# Designing a minibinder against Hypoxic response protein 1

The target is bacterial Hypoxic response protein 1: MPKAKDIMTTDVVTIQGTATVAEAVALMKQKGVRSLIVDRRSEEDAYGIVTQRDIVYKVVAKGLSPESVQVHEIMSKPLVVVNPNLDVKYVARLLANTGLSRAPVIGDHRLMGVVSLSDIVNKAM

The starting minibinder is: MKLREELEKAVKEAREKGYVRSEVNNVEFELIKVDGTIIIQIYPDNDDIDDEVVMKIYELLIELIKQ

Predicted structure:
Amino acid sequence: MPKAKDIMTTDVVTIQGTATVAEAVALMKQKGVRSLIVDRRSEEDAYGIVTQRDIVYKVVAKGLSPESVQVHEIMSKPLVVVNPNLDVKYVARLLANTGLSRAPVIGDHRLMGVVSLSDIVNKAM
Amino acid sequence: MKLREELEKAVKEAREKGYVRSEVNNVEFELIKVDGTIIIQIYPDNDDIDDEVVMKIYELLIELIKQ
Repeated sequence: MPKAKDIMTTDVVTIQGTATVAEAVALMKQKGVRSLIVDRRSEEDAYGIVTQRDIVYKVVAKGLSPESVQVHEIMSKPLVVVNPNLDVKYVARLLANTGLSRAPVIGDHRLMGVVSLSDIVNKAM
Repeated sequence: MKLREELEKAVKEAREKGYVRSEVNNVEFELIKVDGTIIIQIYPDNDDIDDEVVMKIYELLIELIKQ
């Protein structure tokens, strides 16, 4: 059974929560990614995630200017963070139980990657 | 003291103080209060800890946080 660390995306692209949504869009295009990890502000804070869906639903659909909205205003902080040694079936259970499409993978208190529904479908089946 | 009671204490502390770092059954975990919810980060002490033990802790914490 593969583990979270075996299927996770390790080429993680990060952004500061104080960056504008316009900057997030530019970065997504530049790196060819559909989501960004939002840096935590301290070790007692959690990583966030901002996605193309967040941008479309929370900024574009509301008629807001991407230059006037900061990433932290639309990001989410996933309820659970995945342990890298967890078997994929349990990763899937965590995502299902929490309604998450993806979650950070953190081991030894550091960000190792992001695991997603598409990672599971594409890499563990 | 039962596993659930230890986790209840940790969740209560996280709600009151905004952050908890604790350990139960050789599983270290952190609870971080953000925007009216609590985020769960779990770090087993070693690779030998049974995934079912880890999952039980996740599932209990999720349940307790939703109360």

All structures and effects on binding here are computed, not measured, and reflect how a prediction judges the interface.

## E28L + E59I

What happens when two binder glutamates become hydrophobic? The calculation disfavors this mutant against the starting design, which remains the current lead. Glu28, in strand 2, hydrogen-bonds to target His109, and Glu59, in helix 2, forms a salt bridge with target Arg93. Neither replacement can do the same: Leu28 finds no lasting partner, and Ile59 rests against target Asn97. Either loss could contribute.

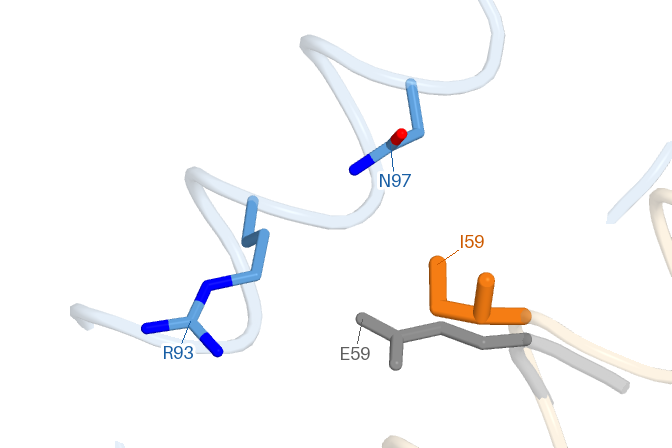
E59I near target Arg93 and Asn97, with the old side chain gray, the new one orange and target residues blue. Throughout, dashed lines are the polar contacts of just the one model drawn; a bond that most other predictions lack is treated as absent in the text.

## D51I + E59Q

Can helix 2 do without two of its negative charges? This mutant is disfavored. Binder Asp51 touches target Leu86 and Tyr90 and hydrogen-bonds to the backbone of Asp87, despite their like charges. Ile51 keeps only the Tyr90 contact. Gln59 is about the size of glutamate but uncharged, and it no longer holds target Arg93.

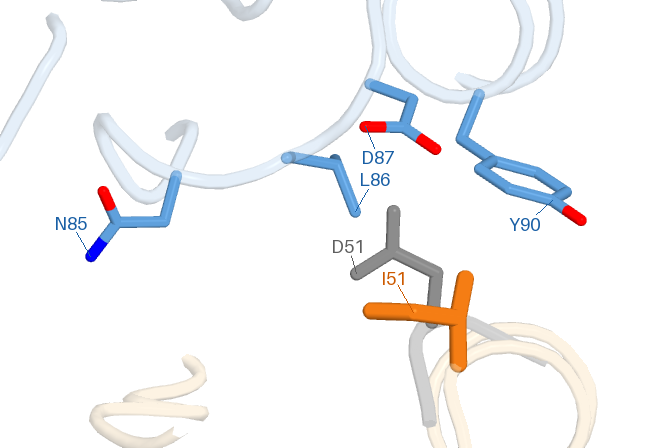
D51I with target Asn85, Leu86, Asp87 and Tyr90.

## Y19R + E28P

How do an arginine in strand 1 and a proline in strand 2 fare? The calculation sees little difference, so the current lead stays. Binder Arg19 lies against target Glu44, as the tyrosine did, and adds a salt bridge to it. Meanwhile, Pro28 and binder Arg21 both lack the earlier hydrogen bonds to target His109. Gain and loss may cancel.

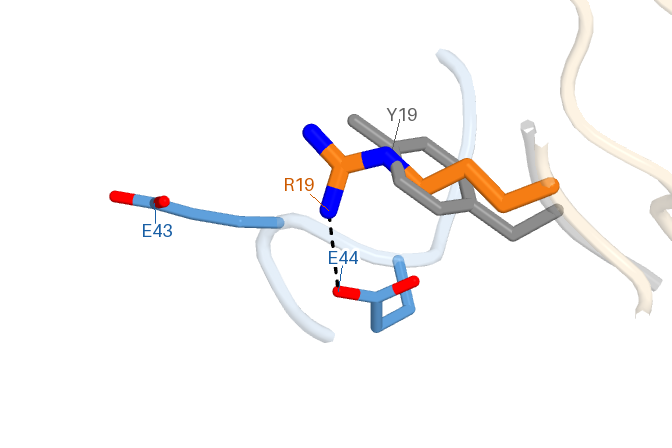
Y19R beside target Glu43 and Glu44.

## I32L + M55E

What follows from leucine in strand 2 and glutamate in helix 2? The mutant is strongly disfavored. Binder Met55 nestles among target Leu86, Tyr90, Arg93 and Leu94, whereas Glu55 reaches only Tyr90. Leu32 keeps target Glu44 but loses Asp45 and Ala46. Putting a charge into a largely hydrophobic patch is a plausible cost, though the replacements are not tested separately.

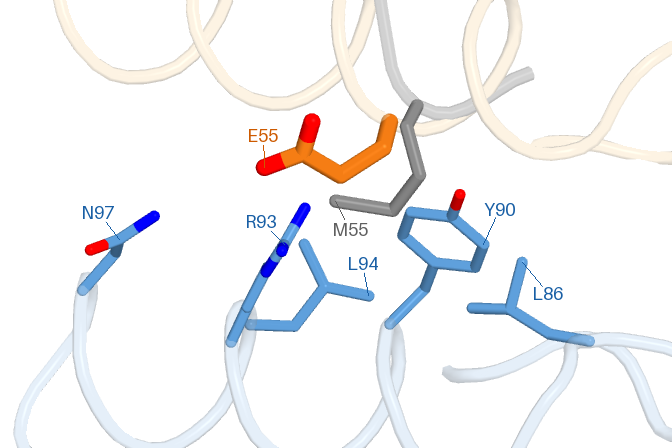
M55E with target Leu86, Tyr90, Arg93, Leu94 and Asn97.

## D51L + E59L

Would leucines suit these two helix positions? The calculation disfavors them. Binder Leu51 only grazes the region around target Asp87 and cannot hydrogen-bond through its side chain. Leu59 trades the salt bridge with target Arg93 for contact with Asn97. New packing by binder Tyr58 and Ile62 apparently does not compensate.

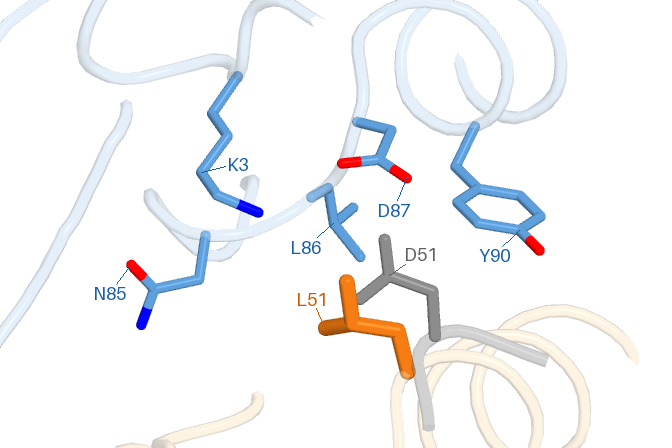
D51L near target Lys3, Asn85, Leu86, Asp87 and Tyr90.

## R21L + Y58W

How does the binder take leucine in strand 1 and a larger ring in helix 2? This pair is disfavored. Binder Leu21 hardly reaches target His109, to which Arg21 hydrogen-bonds. Trp58 preserves packing against target Val80 and Leu94, but lacks the hydroxyl with which tyrosine can bond to the Val81 backbone. Each replacement thus gives up a polar link.

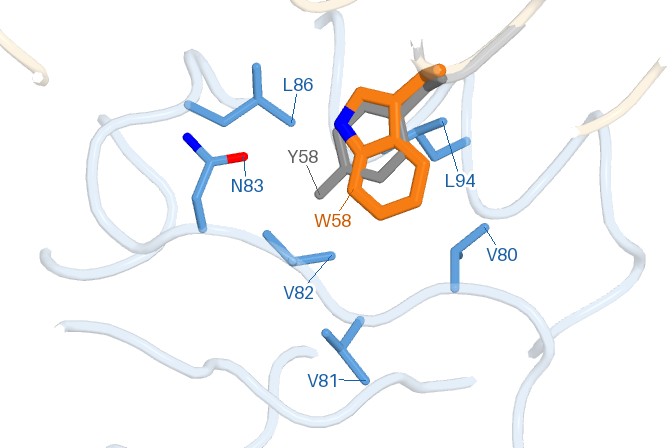
Y58W with target Val80 through Asn83, Leu86 and Leu94.

## I40K + E59Y

What about lysine in strand 3 with tyrosine in helix 2? The calculation strongly disfavors the mutant and cannot place it on the target with confidence, so its contacts are unknown. In the current lead, binder Ile40 pairs its backbone with target Leu79 and Val81 and rests its side chain on Val80. A charge may disturb that hydrophobic seam, but Glu59 is removed too.

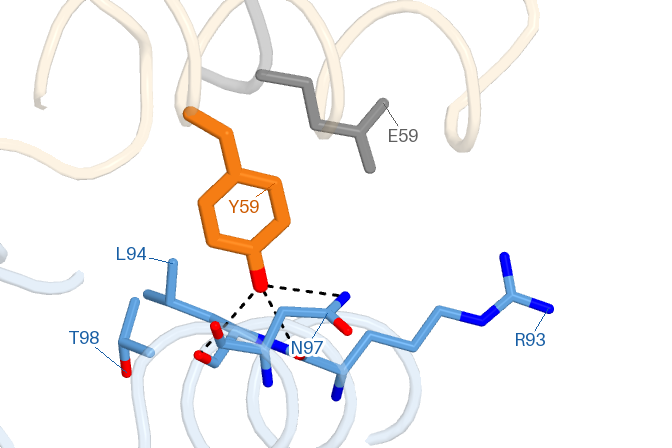
E59Y with target Arg93, Leu94, Asn97 and Thr98.

## R21H + I39D

Do histidine in strand 1 and aspartate in strand 3 help? They are disfavored together. Binder Ile39 covers target Ala46, Lys77, Pro78 and Leu79, while the charged Asp39 retains only Ala46. His21, shorter than arginine, loses touch with target His109. The shrunken interface may explain the result.

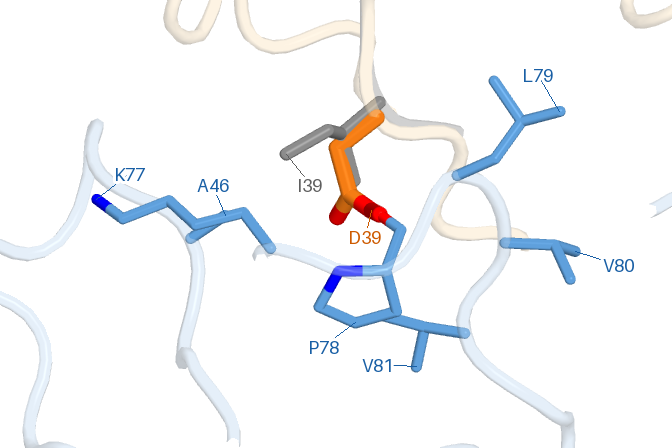
I39D with target Ala46 and Lys77 through Val81.

## T37Q

Does a longer polar side chain in strand 3 matter? The calculation is indifferent, and the starting design is retained. Binder Thr37 skims target Leu79 and Gln37 skims Lys77, so neither forms a firm contact in this setting.

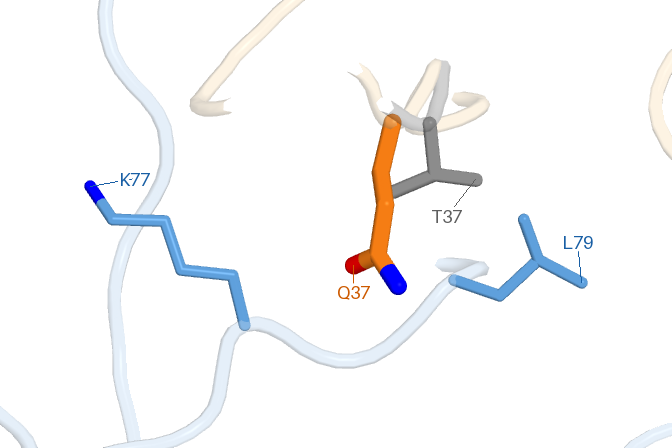
T37Q near target Lys77 and Leu79.

## P44V + D51Q

What comes of valine in the loop after strand 3 and glutamine in helix 2? The calculation favors this mutant, which becomes the current lead. Binder Val44 keeps proline's contact with target Asn83 and adds packing and a backbone hydrogen bond to Asn85. Gln51 removes the like charge beside target Asp87, bonds to the backbones of Asn85 and Asp87, and stays against Leu86 and Tyr90.

Unlike isoleucine or leucine, glutamine sheds the charge while keeping hydrogen bonds. That may be its advantage, but Val44 could share the credit, and those earlier mutants also lack Glu59.

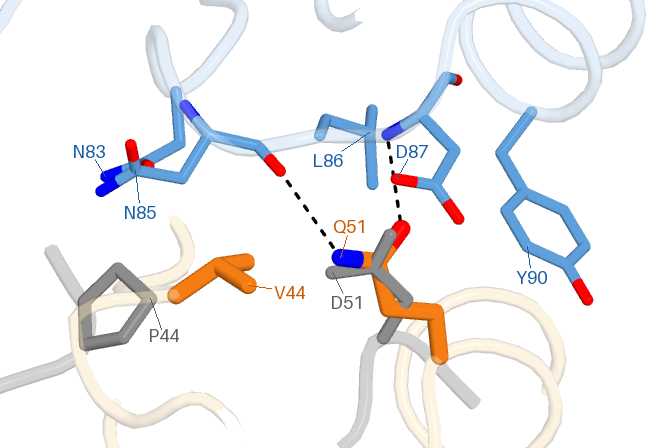
P44V + D51Q with target Asn83, Asn85, Leu86, Asp87 and Tyr90.

## K66R

Is arginine preferable to lysine at the end of helix 2? The calculation has no clear preference, so lysine stays. Binder Lys66 just brushes target Leu79, while Arg66 hydrogen-bonds to the backbone of Thr98. An added bond at the rim, where water competes, may be worth little.

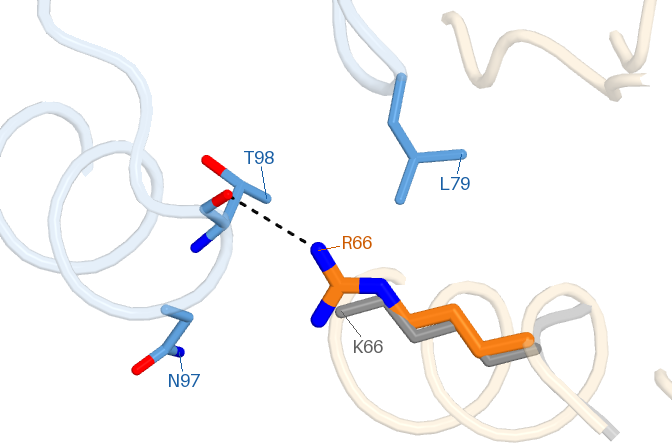
K66R near target Leu79, Asn97 and Thr98.

## T37F + V44N

How do an aromatic in strand 3 and an amide in the following loop perform? The mutant is disfavored. Binder Phe37 finds no stable contact. Asn44 makes a backbone hydrogen bond to target Asn83, but gives up valine's packing and its bond to Asn85. Binder Glu59 also loses a hydrogen bond to target Asn97, so the cause is hard to locate.

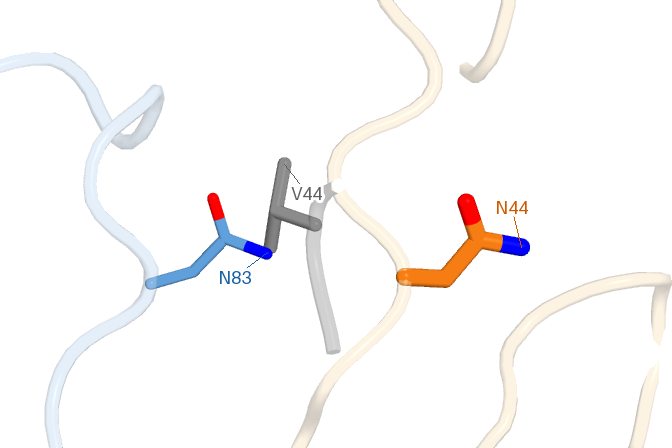
V44N near target Asn83, with the old binder laid onto the new pose.

## D35F + E59R

What if a loop aspartate becomes aromatic and a helix charge is reversed? The calculation disfavors this heavily, and the binder adopts a different pose. Binder Asp35 and Glu59 form salt bridges with target Lys77 and Arg93, and both are lost. Phe35 instead meets target His72, while Arg59 scarcely reaches Asn97. The two acids may help fix the binder's orientation.

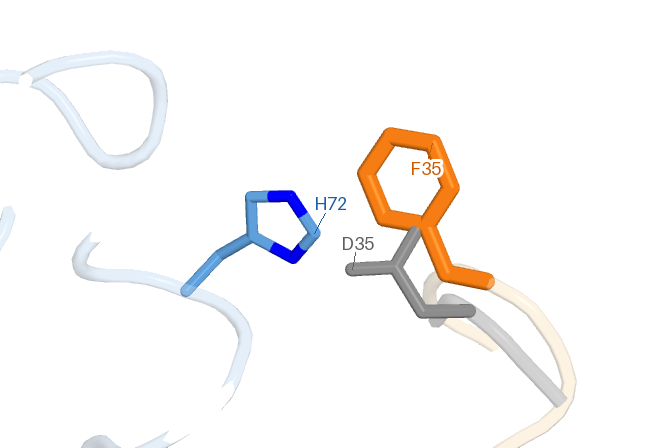
D35F near target His72, with the old binder laid onto the new pose.

## Y19R + T37Q

What happens when these two earlier replacements are combined? The pair is favored and joins Val44 and Gln51 in the current lead. Binder Tyr19 has no regular partner by this stage, whereas Arg19 hydrogen-bonds to the backbone of target Glu43. Gln37 now bonds to the backbone of target Lys77. Both appeared in neutral mutants of the starting design, so the gain may depend on their pairing or on the changed background.

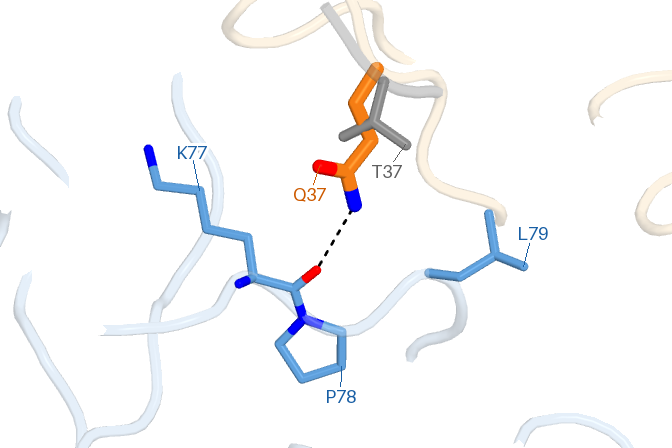
T37Q with target Lys77, Pro78 and Leu79.

## Y43S

What does shrinking a loop tyrosine to serine do? The calculation favors it, and Ser43 is carried forward into the current lead. Binder Tyr43 only grazes target Asn83 and His109. Ser43 tucks against target Ile106 and Gly107, pairs its backbone with that of Asp108, and hydrogen-bonds to the His109 backbone.

Nearby, binder Gln41 gains contact with target Ile106, and the backbones of Ile42 and Val44 bond to target Asn83, although Val44 loses its bond to Asn85. Removing the ring probably lets the loop settle closer.

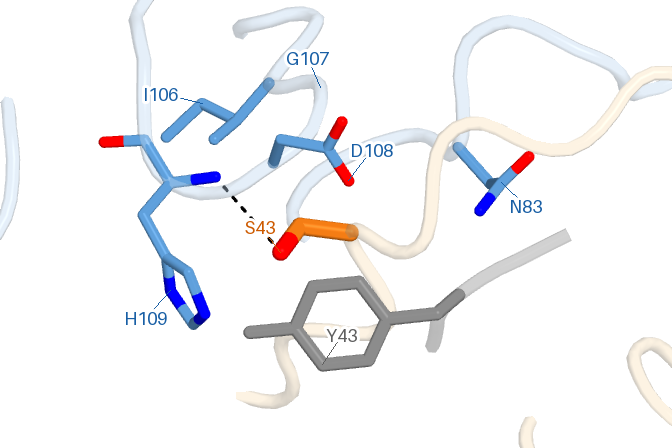
Y43S with target Asn83 and Ile106 through His109.

## Y58W

How does tryptophan in helix 2 fare on its own? It is disfavored. Binder Tyr58 touches target Val80, Leu86 and Leu94 and hydrogen-bonds to the backbones of Val81 and Asn83. Trp58 loses those bonds and the Leu86 contact, and binder Gln41 and Ser43 slip off target Ile106. The site appears to prefer a ring tipped with a hydroxyl.

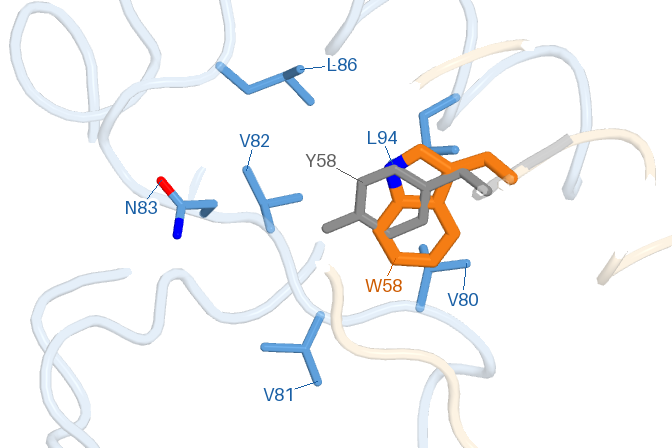
Y58W with target Val80 through Asn83, Leu86 and Leu94.

## I62L

Can leucine stand in for isoleucine in helix 2? The calculation disfavors the swap. Both side chains touch target Leu79, Val80 and Thr98, so the local contacts do not explain it. Farther away, binder Gln41 and Ser43 lose target Ile106, and Ile42 loses its bond to target Asn83. The different branching may shift how the binder sits.

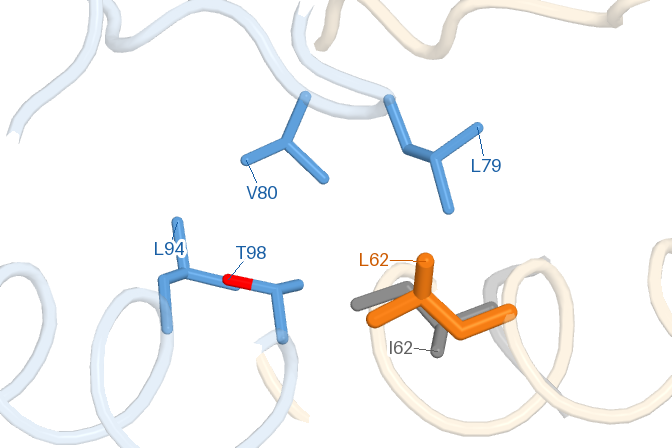
I62L with target Leu79, Val80, Leu94 and Thr98.

## K66R

Does arginine at the helix end behave differently now that the lead has changed? The calculation again finds it about even, and lysine is kept. Either binder side chain hydrogen-bonds to the backbone of target Asn97. A new bond from binder Glu52 to target Tyr90 brings no evident benefit.

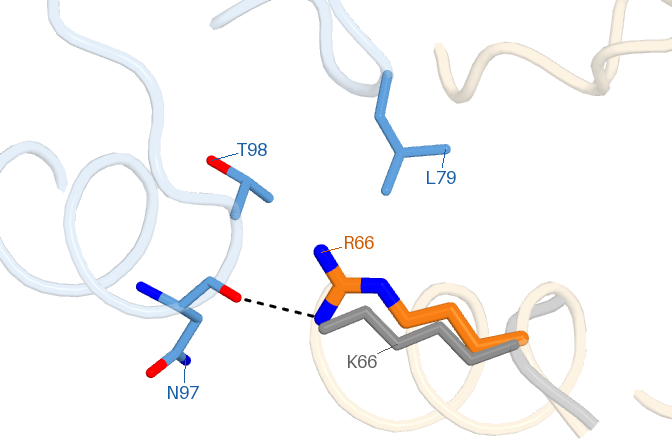
K66R near target Leu79, Asn97 and Thr98.

## V20L + K66R

What if leucine in strand 1 accompanies that arginine? The mutant is neither favored nor disfavored, leaving the current lead in place. Binder position 20 makes no lasting target contact as valine or leucine, and Arg66 simply repeats lysine's bond to target Asn97.

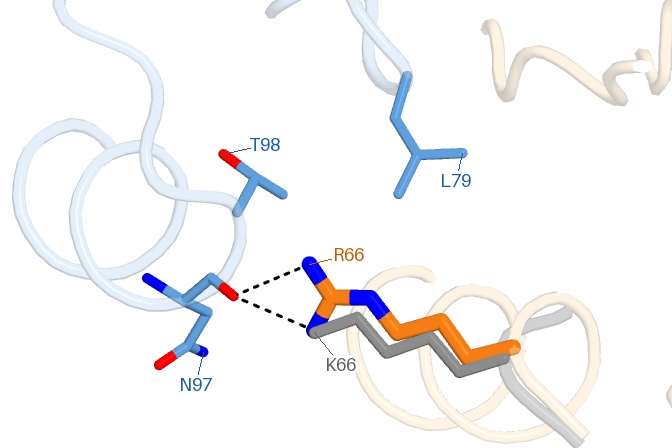
K66R, from the double mutant, near target Leu79, Asn97 and Thr98.

## The final design

The best design carries Y19R + T37Q + Y43S + P44V + D51Q. The calculation favors it strongly over the start and predicts its interface with confidence.

Its sequence is: MKLREELEKAVKEAREKGRVRSEVNNVEFELIKVDGQIIIQISVDNDDIDQEVVMKIYELLIELIKQ

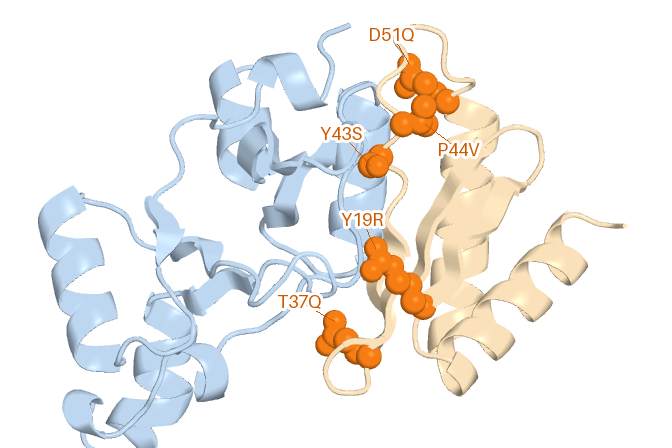
The final complex, with the target pale blue, the binder pale orange and side chains that differ from the start as orange spheres.

## What this target wants from a binder

The predictions favor a strand paired with target Leu79 and Val81, with hydrophobic binder residues such as Ile39 and Ile40 along it. Beside it, binder Met55, Tyr58 and Ile62 cover the patch formed by target Leu79, Val80, Leu86, Tyr90 and Leu94. Tyr58 also reaches the target backbone. Both it and Ile62 outperform close substitutes tested singly, and mutants with a charge at 39, 40 or 55 are all disfavored.

Around this core, the predictions favor polar partners. Small Ser43 fits against target Ile106 through His109, the clearest gain from a single replacement. Neutral Gln51 beside target Asp87 is favored together with Val44, as is Arg19 near target Glu43 and Glu44 together with Gln37 near Lys77. Acids at binder positions 35 and 59 complement target Lys77 and Arg93. Every mutant lacking either is disfavored, though each carries a second replacement.

The modelled binding gains nothing evident from the conservative changes at binder positions 20 and 66. The predictions argue against bulk at 43, charges in the hydrophobic core, and trading the surrounding salt bridges and hydrogen bonds for hydrophobic contact.